Q: What is the target, and where does the binder sit on it?

A: It is the citrate lyase acyl carrier protein of an unclassified Desulfovibrio. The binder, a nanobody, is modelled against a strand and a neighbouring helix. All structures and outcomes here come from computational prediction, not laboratory measurement.

Q: Here is the target sequence: MHLSKIGEAGSAERGDILVTVTPAQEAGIQVELTGKPVILKQFGRQIKELIAETAAKSGVQHALISAKDGGALDCTIKARVRAAIQRAV

And the starting nanobody: QVQLQESGGGLVAAGGSLRLSCAASGNTSSINSMGWYRQAPGKERELVASINRHGSTDYADSVKGRFTISRDNAKNTVYLAMASLKPEDTAVYYCAARLLSYNDATDRLILSFDYWGQGTQVTVSS

Here is the predicted structure of the unmutated complex.
């Protein structure tokens, strides 16, 4: 899959997640995440893993994905990642 | 520093079964997931099945219901049970590992495909 532009989906509001997908020259999927510090300390790596795996399943191999978590459920995270990727094609 | 070794390929009649194995060795602590890809002559390499460290699986539509991926964590080995094989399943099957790393300076997770096996031939005769 080739990404040609920045794609974005969701919001940082409660129960949502704002996902921004930026094409990258470097190989691999890089994920950065912001949100409440106590939640990130305990769950941040798991959320980053879910974002990265969802992007990999969509065929992405070169991207920076930036996310602002408002407390989203896993199903919401997956949906926003997929939508942001589609908008980045 | 991760080495993947496939085994279990060969020639089998249509309708038959095979079980592929992929053993990982070396610094296996970075492995997030392992999977199987295949490449038929003149075609692009395609995902067949994958399984992550948490047990979540993914399958290509063309193999759902016929192939099963599983994992033995004690042996760092994944298996692909292939049933009801068809001539169109003929390909070189590659084991692959997705590695996970964290960059503490940038607070980023990095997921990449760093390691592939050499491949094992599966040939399904009619």

With each chain numbered sequentially, not by an antibody scheme, what touches what?

A: CDR3 dominates. Its L109 and L111 pair backbone to backbone with target V31 and I29. Binder D104, D107 and R108 form salt bridges with target R45, K48 and E32 respectively, while binder L100 and Y102 meet target E49. In CDR1, N32 hydrogen-bonds to target E53. This design is our first template, the running best from which each candidate is made.

Q: Does the R98K substitution tend to improve or spoil binding?

A: It seems to do neither in the prediction, so the template stays. Arginine and lysine are both long and positive, and either one only grazes target A56 from this CDR3 position. Binder F113 gains contact with target G28, without evident benefit.

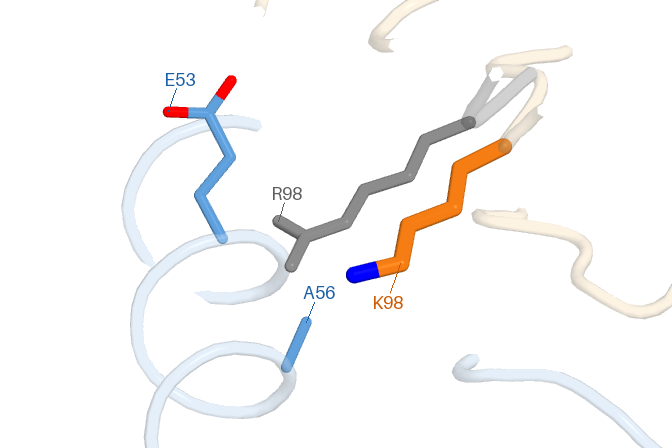
R98K near target E53 and A56, with the old side chain gray, the new one orange and target residues blue. Each close-up shows one of several predicted models, with close polar atoms joined by dashes; the text goes by what most predictions agree on, which may be fewer bonds.

Q: What happens to binding if we go with S33T?

A: Predicted binding is roughly unchanged, and S33 stays. Neither side chain at this CDR1 position touches the target steadily. Elsewhere, binder Y102 switches its hydrogen bond from target E49 to K48, and binder L109 stops resting against target V31.

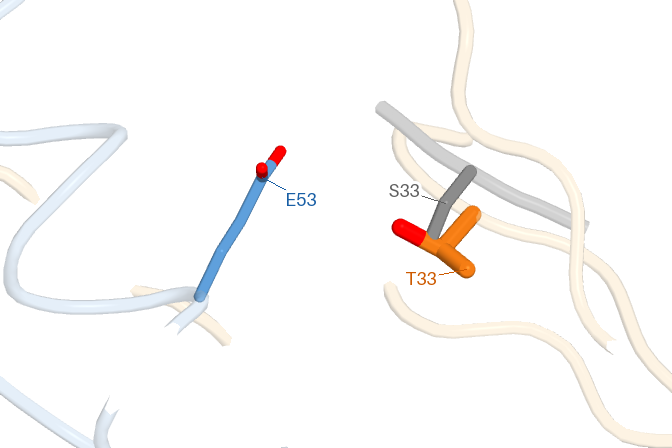
S33T, shown with target E53.

Q: Evaluate the effect of F113L on affinity.

A: Predicted affinity increases, and this candidate becomes the template. The CDR3 phenylalanine has no lasting contact, whereas leucine settles against target loop residues A27, G28 and Q61. Binder R98 also closes onto target A56. The smaller, branched side chain probably fits where the ring does not.

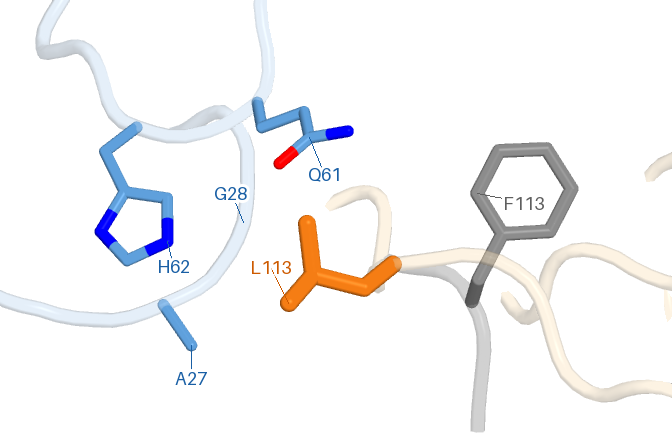
F113L with target A27, G28, Q61 and H62.

Q: Can you tell me whether L111R improves or worsens binding?

A: It greatly worsens predicted binding, so L111 stays. Besides its backbone bond to target I29, this CDR3 leucine lies against A52 on the target helix. With arginine, the binder cannot be placed reliably. A long, charged side chain plausibly suits that nonpolar spot poorly.

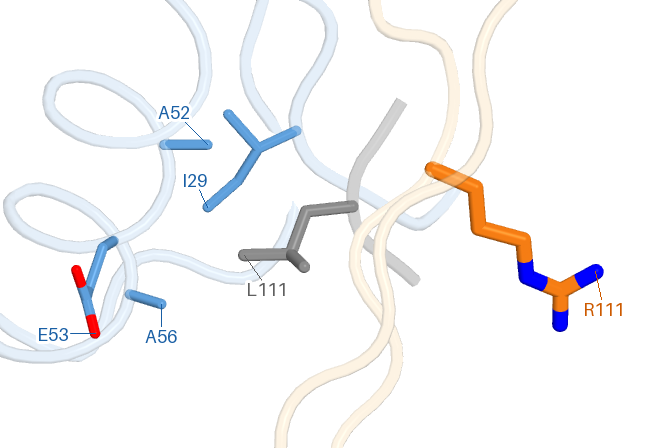
L111R with target I29, A52, E53 and A56.

Q: Does L111G tend to improve or spoil binding?

A: It is predicted to spoil it badly and is not kept. The binder adopts a different pose, in which position 111 has no stable contact with the target. Glycine removes the side chain that covers target A52, and its flexibility may also loosen the backbone pairing.

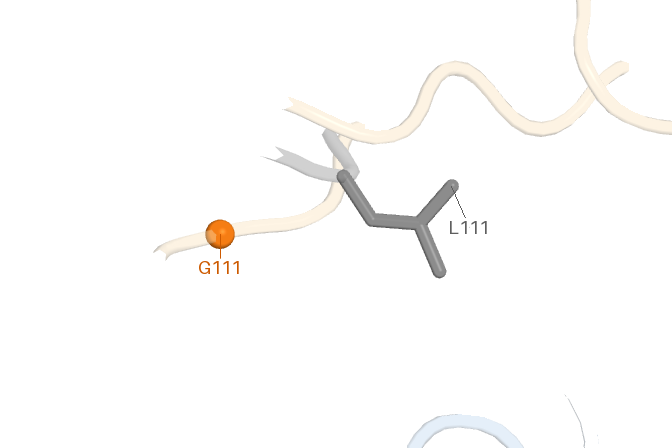
Close-up of the L111G substitution.

Q: What happens if we go with L111D?

A: Modelled binding gets much weaker, and leucine again stays. No trustworthy pose emerges, so there are no new contacts to read. Aspartate is short and negative, and shedding its water to sit beside target A52 is likely to be costly.

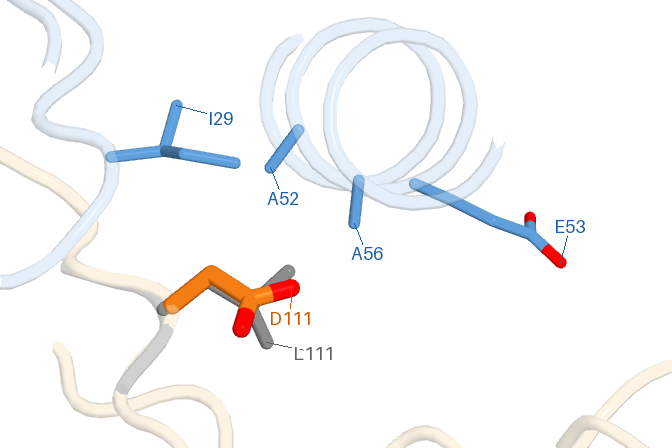
L111D with target I29, A52, E53 and A56.

Q: Evaluate the effect of R108Y on affinity.

A: Computed affinity decreases sharply, so the template keeps R108. This CDR3 arginine forms a salt bridge with target E32, hydrogen-bonds to target Q30, and lies along both as well as V31 and L64. The tyrosine candidate has no dependable pose, suggesting that a neutral ring cannot replace that combination of charge and reach.

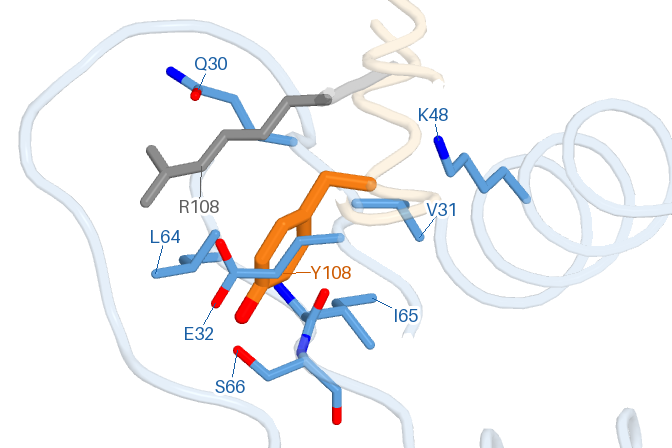
R108Y laid onto the template's pose, with target residues including Q30, V31, E32 and L64.

Q: Can you tell me whether N32F improves or worsens binding?

A: It greatly improves predicted binding and joins F113L in the template. This CDR1 position trades its hydrogen bond to target E53 for a ring lying against target E49 and E53. Glutamates have nonpolar stems beneath their charged tips, and covering these may be worth more than a hydrogen bond that competes with water.

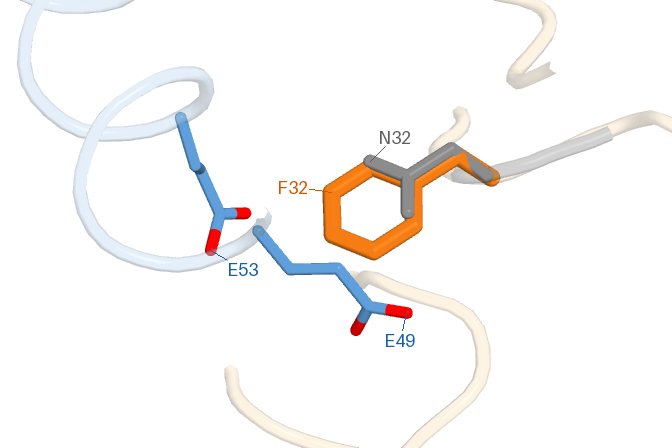
N32F with target E49 and E53.

Q: Does L109F tend to improve or spoil binding?

A: It tends to spoil it in the prediction, so L109 stays. Phenylalanine preserves this CDR3 position's backbone bond to target V31 and its contacts with target K48 and E49, and also reaches target R45. However, binder Y102 loses its hold on R45 and E49. The ring seems to crowd out its neighbour.

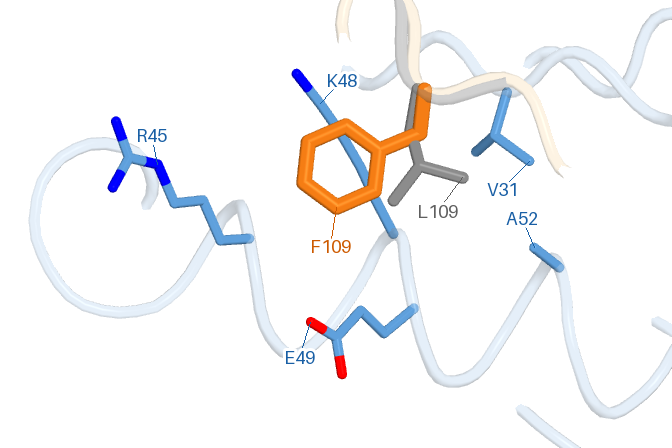
L109F with target V31, R45, K48, E49 and A52.

Q: What happens to binding with D107N?

A: Nothing really; predicted binding is about the same, and D107 stays. The backbone hydrogen bond from this CDR3 position to target K48 persists, while the salt bridge becomes a hydrogen bond. A neutral polar partner apparently serves that lysine about as well.

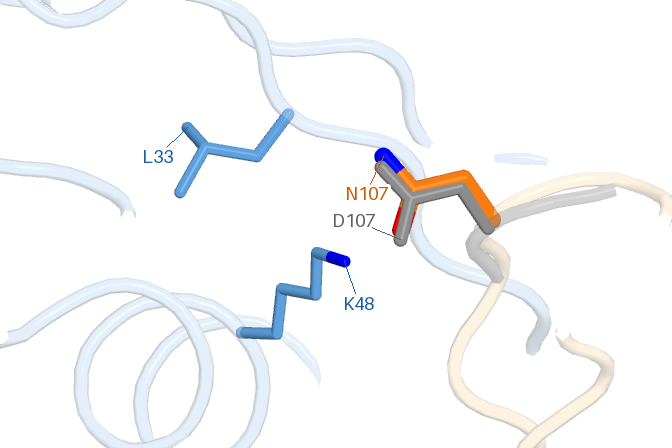
D107N with target L33 and K48.

Q: Evaluate the effect of L109W on affinity.

A: Expected affinity decreases, and the template is unchanged. Tryptophan keeps the backbone bond to target V31 and contact with target K48, but touches target R45 in place of E49. Binder Y102 again loses R45 and E49, and binder D107 loses its backbone bond to K48. Both aromatic substitutions point to limited room here.

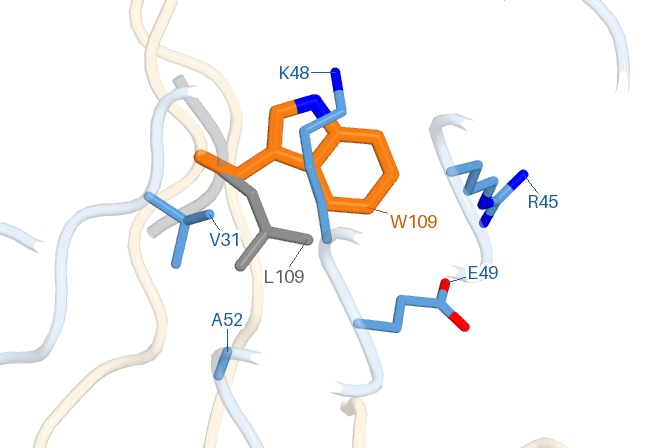
L109W with target V31, R45, K48, E49 and A52.

Q: Can you tell me whether L111I improves or worsens binding?

A: It severely worsens modelled binding and is dropped. Isoleucine keeps the backbone bond to target I29 and the contact with target A52, and even adds packing against I29. Meanwhile, binder L113 loses target A27 and Q61. Branching nearer the backbone may shift the loop, though the contacts do not fully explain so large a loss.

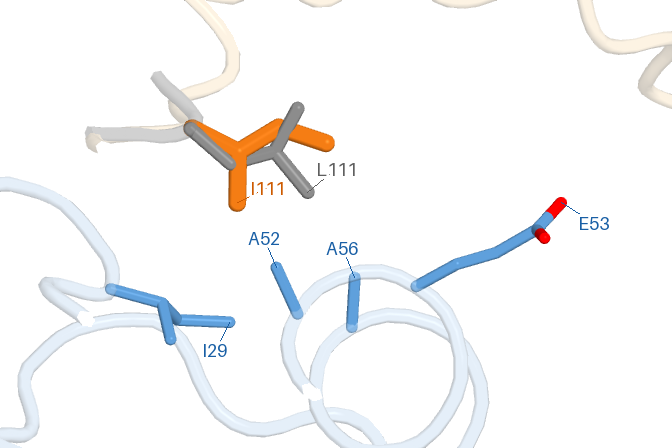
L111I with target I29, A52, E53 and A56.

Q: Does I110Y tend to improve or spoil binding?

A: It is predicted to improve it, and Y110 enters the template. In CDR3, isoleucine leans on target Q30, while tyrosine lies against target G28 and hydrogen-bonds to the backbone of target A27. Glycine leaves the target's main chain accessible, which probably suits a flat ring with a polar tip.

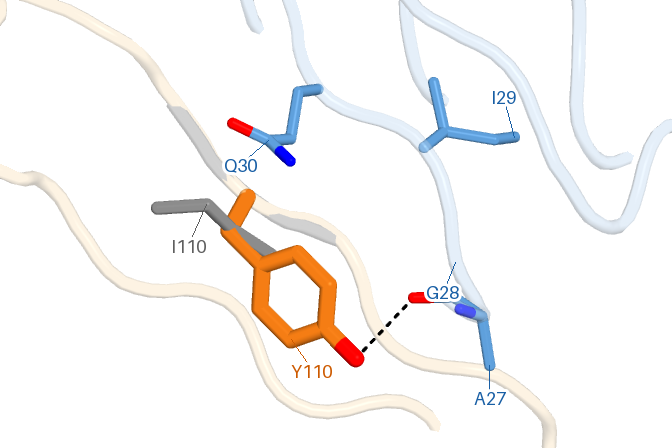
I110Y with target A27, G28, I29 and Q30.

Q: What happens if we go with R98E?

A: Predicted binding gets far weaker, so R98 stays. Arginine rests on target A56, which glutamate only brushes. Binder F32 loses target E49, and binder L113 loses target A27 and G28, although binder Y110 gains packing against target A27 and Q30. A negative charge may be unwelcome near the helix's glutamates.

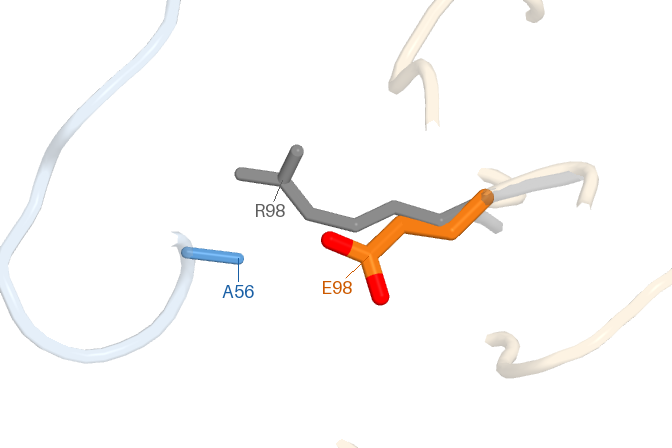
R98E with target A56.

Q: Evaluate the effect of F32K on affinity.

A: Computed affinity falls steeply, and F32 stays. Lysine touches target E53 and forms a salt bridge with it, but gives up target E49. In CDR2, binder N52 and H54 also lose their hydrogen bonds to E53 and E49 respectively. Complementary charge appears to be a poor exchange for the ring's coverage and those neighbouring bonds.

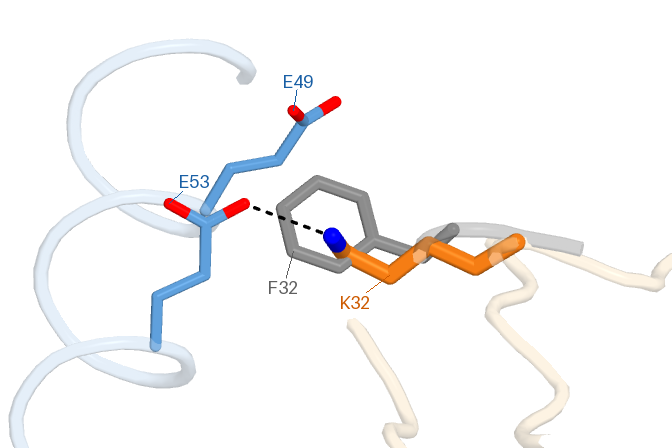
F32K with target E49 and E53.

Q: Can you tell me whether R98N improves or worsens binding?

A: It worsens predicted binding, leaving the template as it is. Asparagine loses the contact with target A56, probably because it is too short. Binder L113 also lets go of target A27, while binder Y110 picks up target Q30.

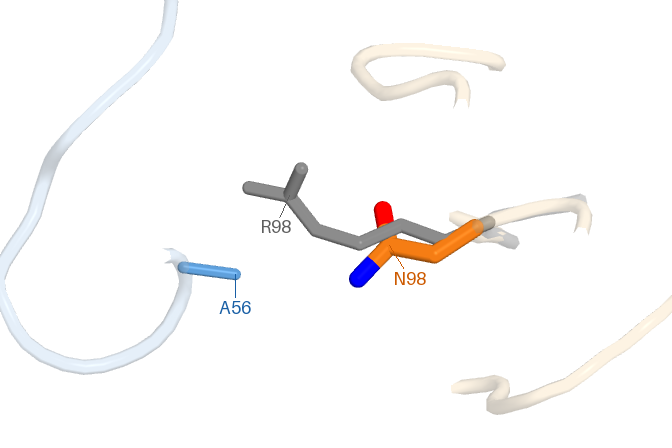
R98N with target A56.

Q: Does R98L tend to improve or spoil binding?

A: It is expected to spoil it, so R98 remains. Leucine only skims target A56. Binder Y110 exchanges target G28 for Q30, and binder L113 exchanges target A27 for I29. Taken with the other substitutions here, this suggests that length and positive charge both matter, although the neutral lysine result comes from an earlier template.

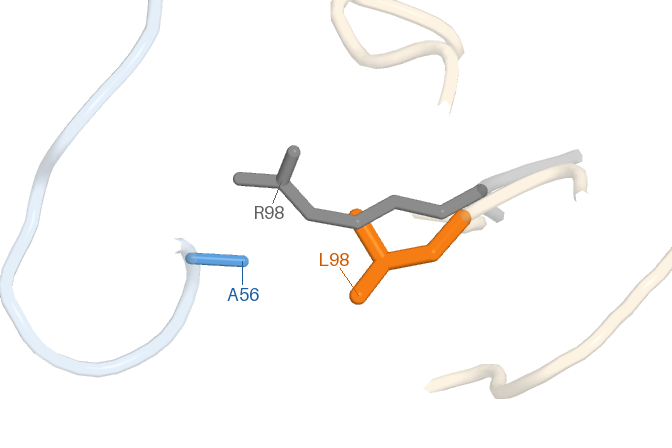
R98L with target A56.

Q: Which design comes out best overall?

A: The one carrying N32F, I110Y and F113L. It is predicted to bind far better than the starting nanobody, with a confidently modelled interface.

Its sequence is: QVQLQESGGGLVAAGGSLRLSCAASGNTSSIFSMGWYRQAPGKERELVASINRHGSTDYADSVKGRFTISRDNAKNTVYLAMASLKPEDTAVYYCAARLLSYNDATDRLYLSLDYWGQGTQVTVSS

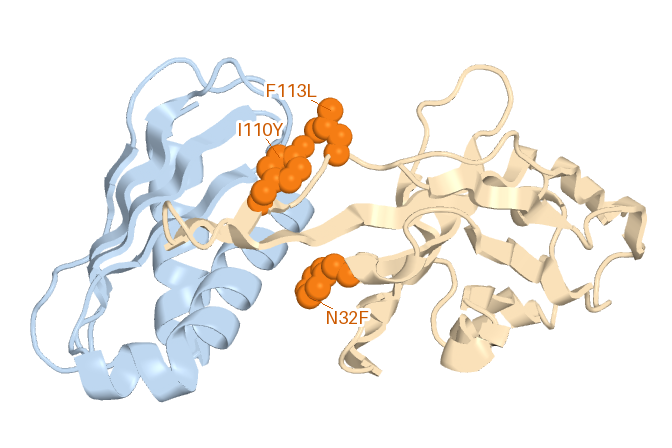
The whole final complex, with the target pale blue, the binder pale orange and the N32F, I110Y and F113L side chains as orange spheres.

Q: What does this target want from a binder?

A: The predictions favor a CDR3 that pairs with the target strand at I29 and V31, with leucines at binder positions 109 and 111 lying against the helix and binder R108 reaching target E32. Against the target loops, they favor tyrosine at binder position 110 and leucine at 113.

Along the helix, they favor phenylalanine at binder position 32 over target E49 and E53, with hydrogen bonds from binder N52, H54 and Y102 alongside. Binder position 98 does best with a long, positive side chain near target A56. Binder D104 pairs with target R45, though no candidate tests it, and position 107 can offer target K48 either aspartate or asparagine.

On the binder, the predictions argue against bulky rings at 109, tyrosine at 108, lysine at 32, and glutamate, asparagine or leucine at 98. Position 111 looks especially strict: charged residues, glycine and even leucine's isomer isoleucine all weaken predicted binding sharply.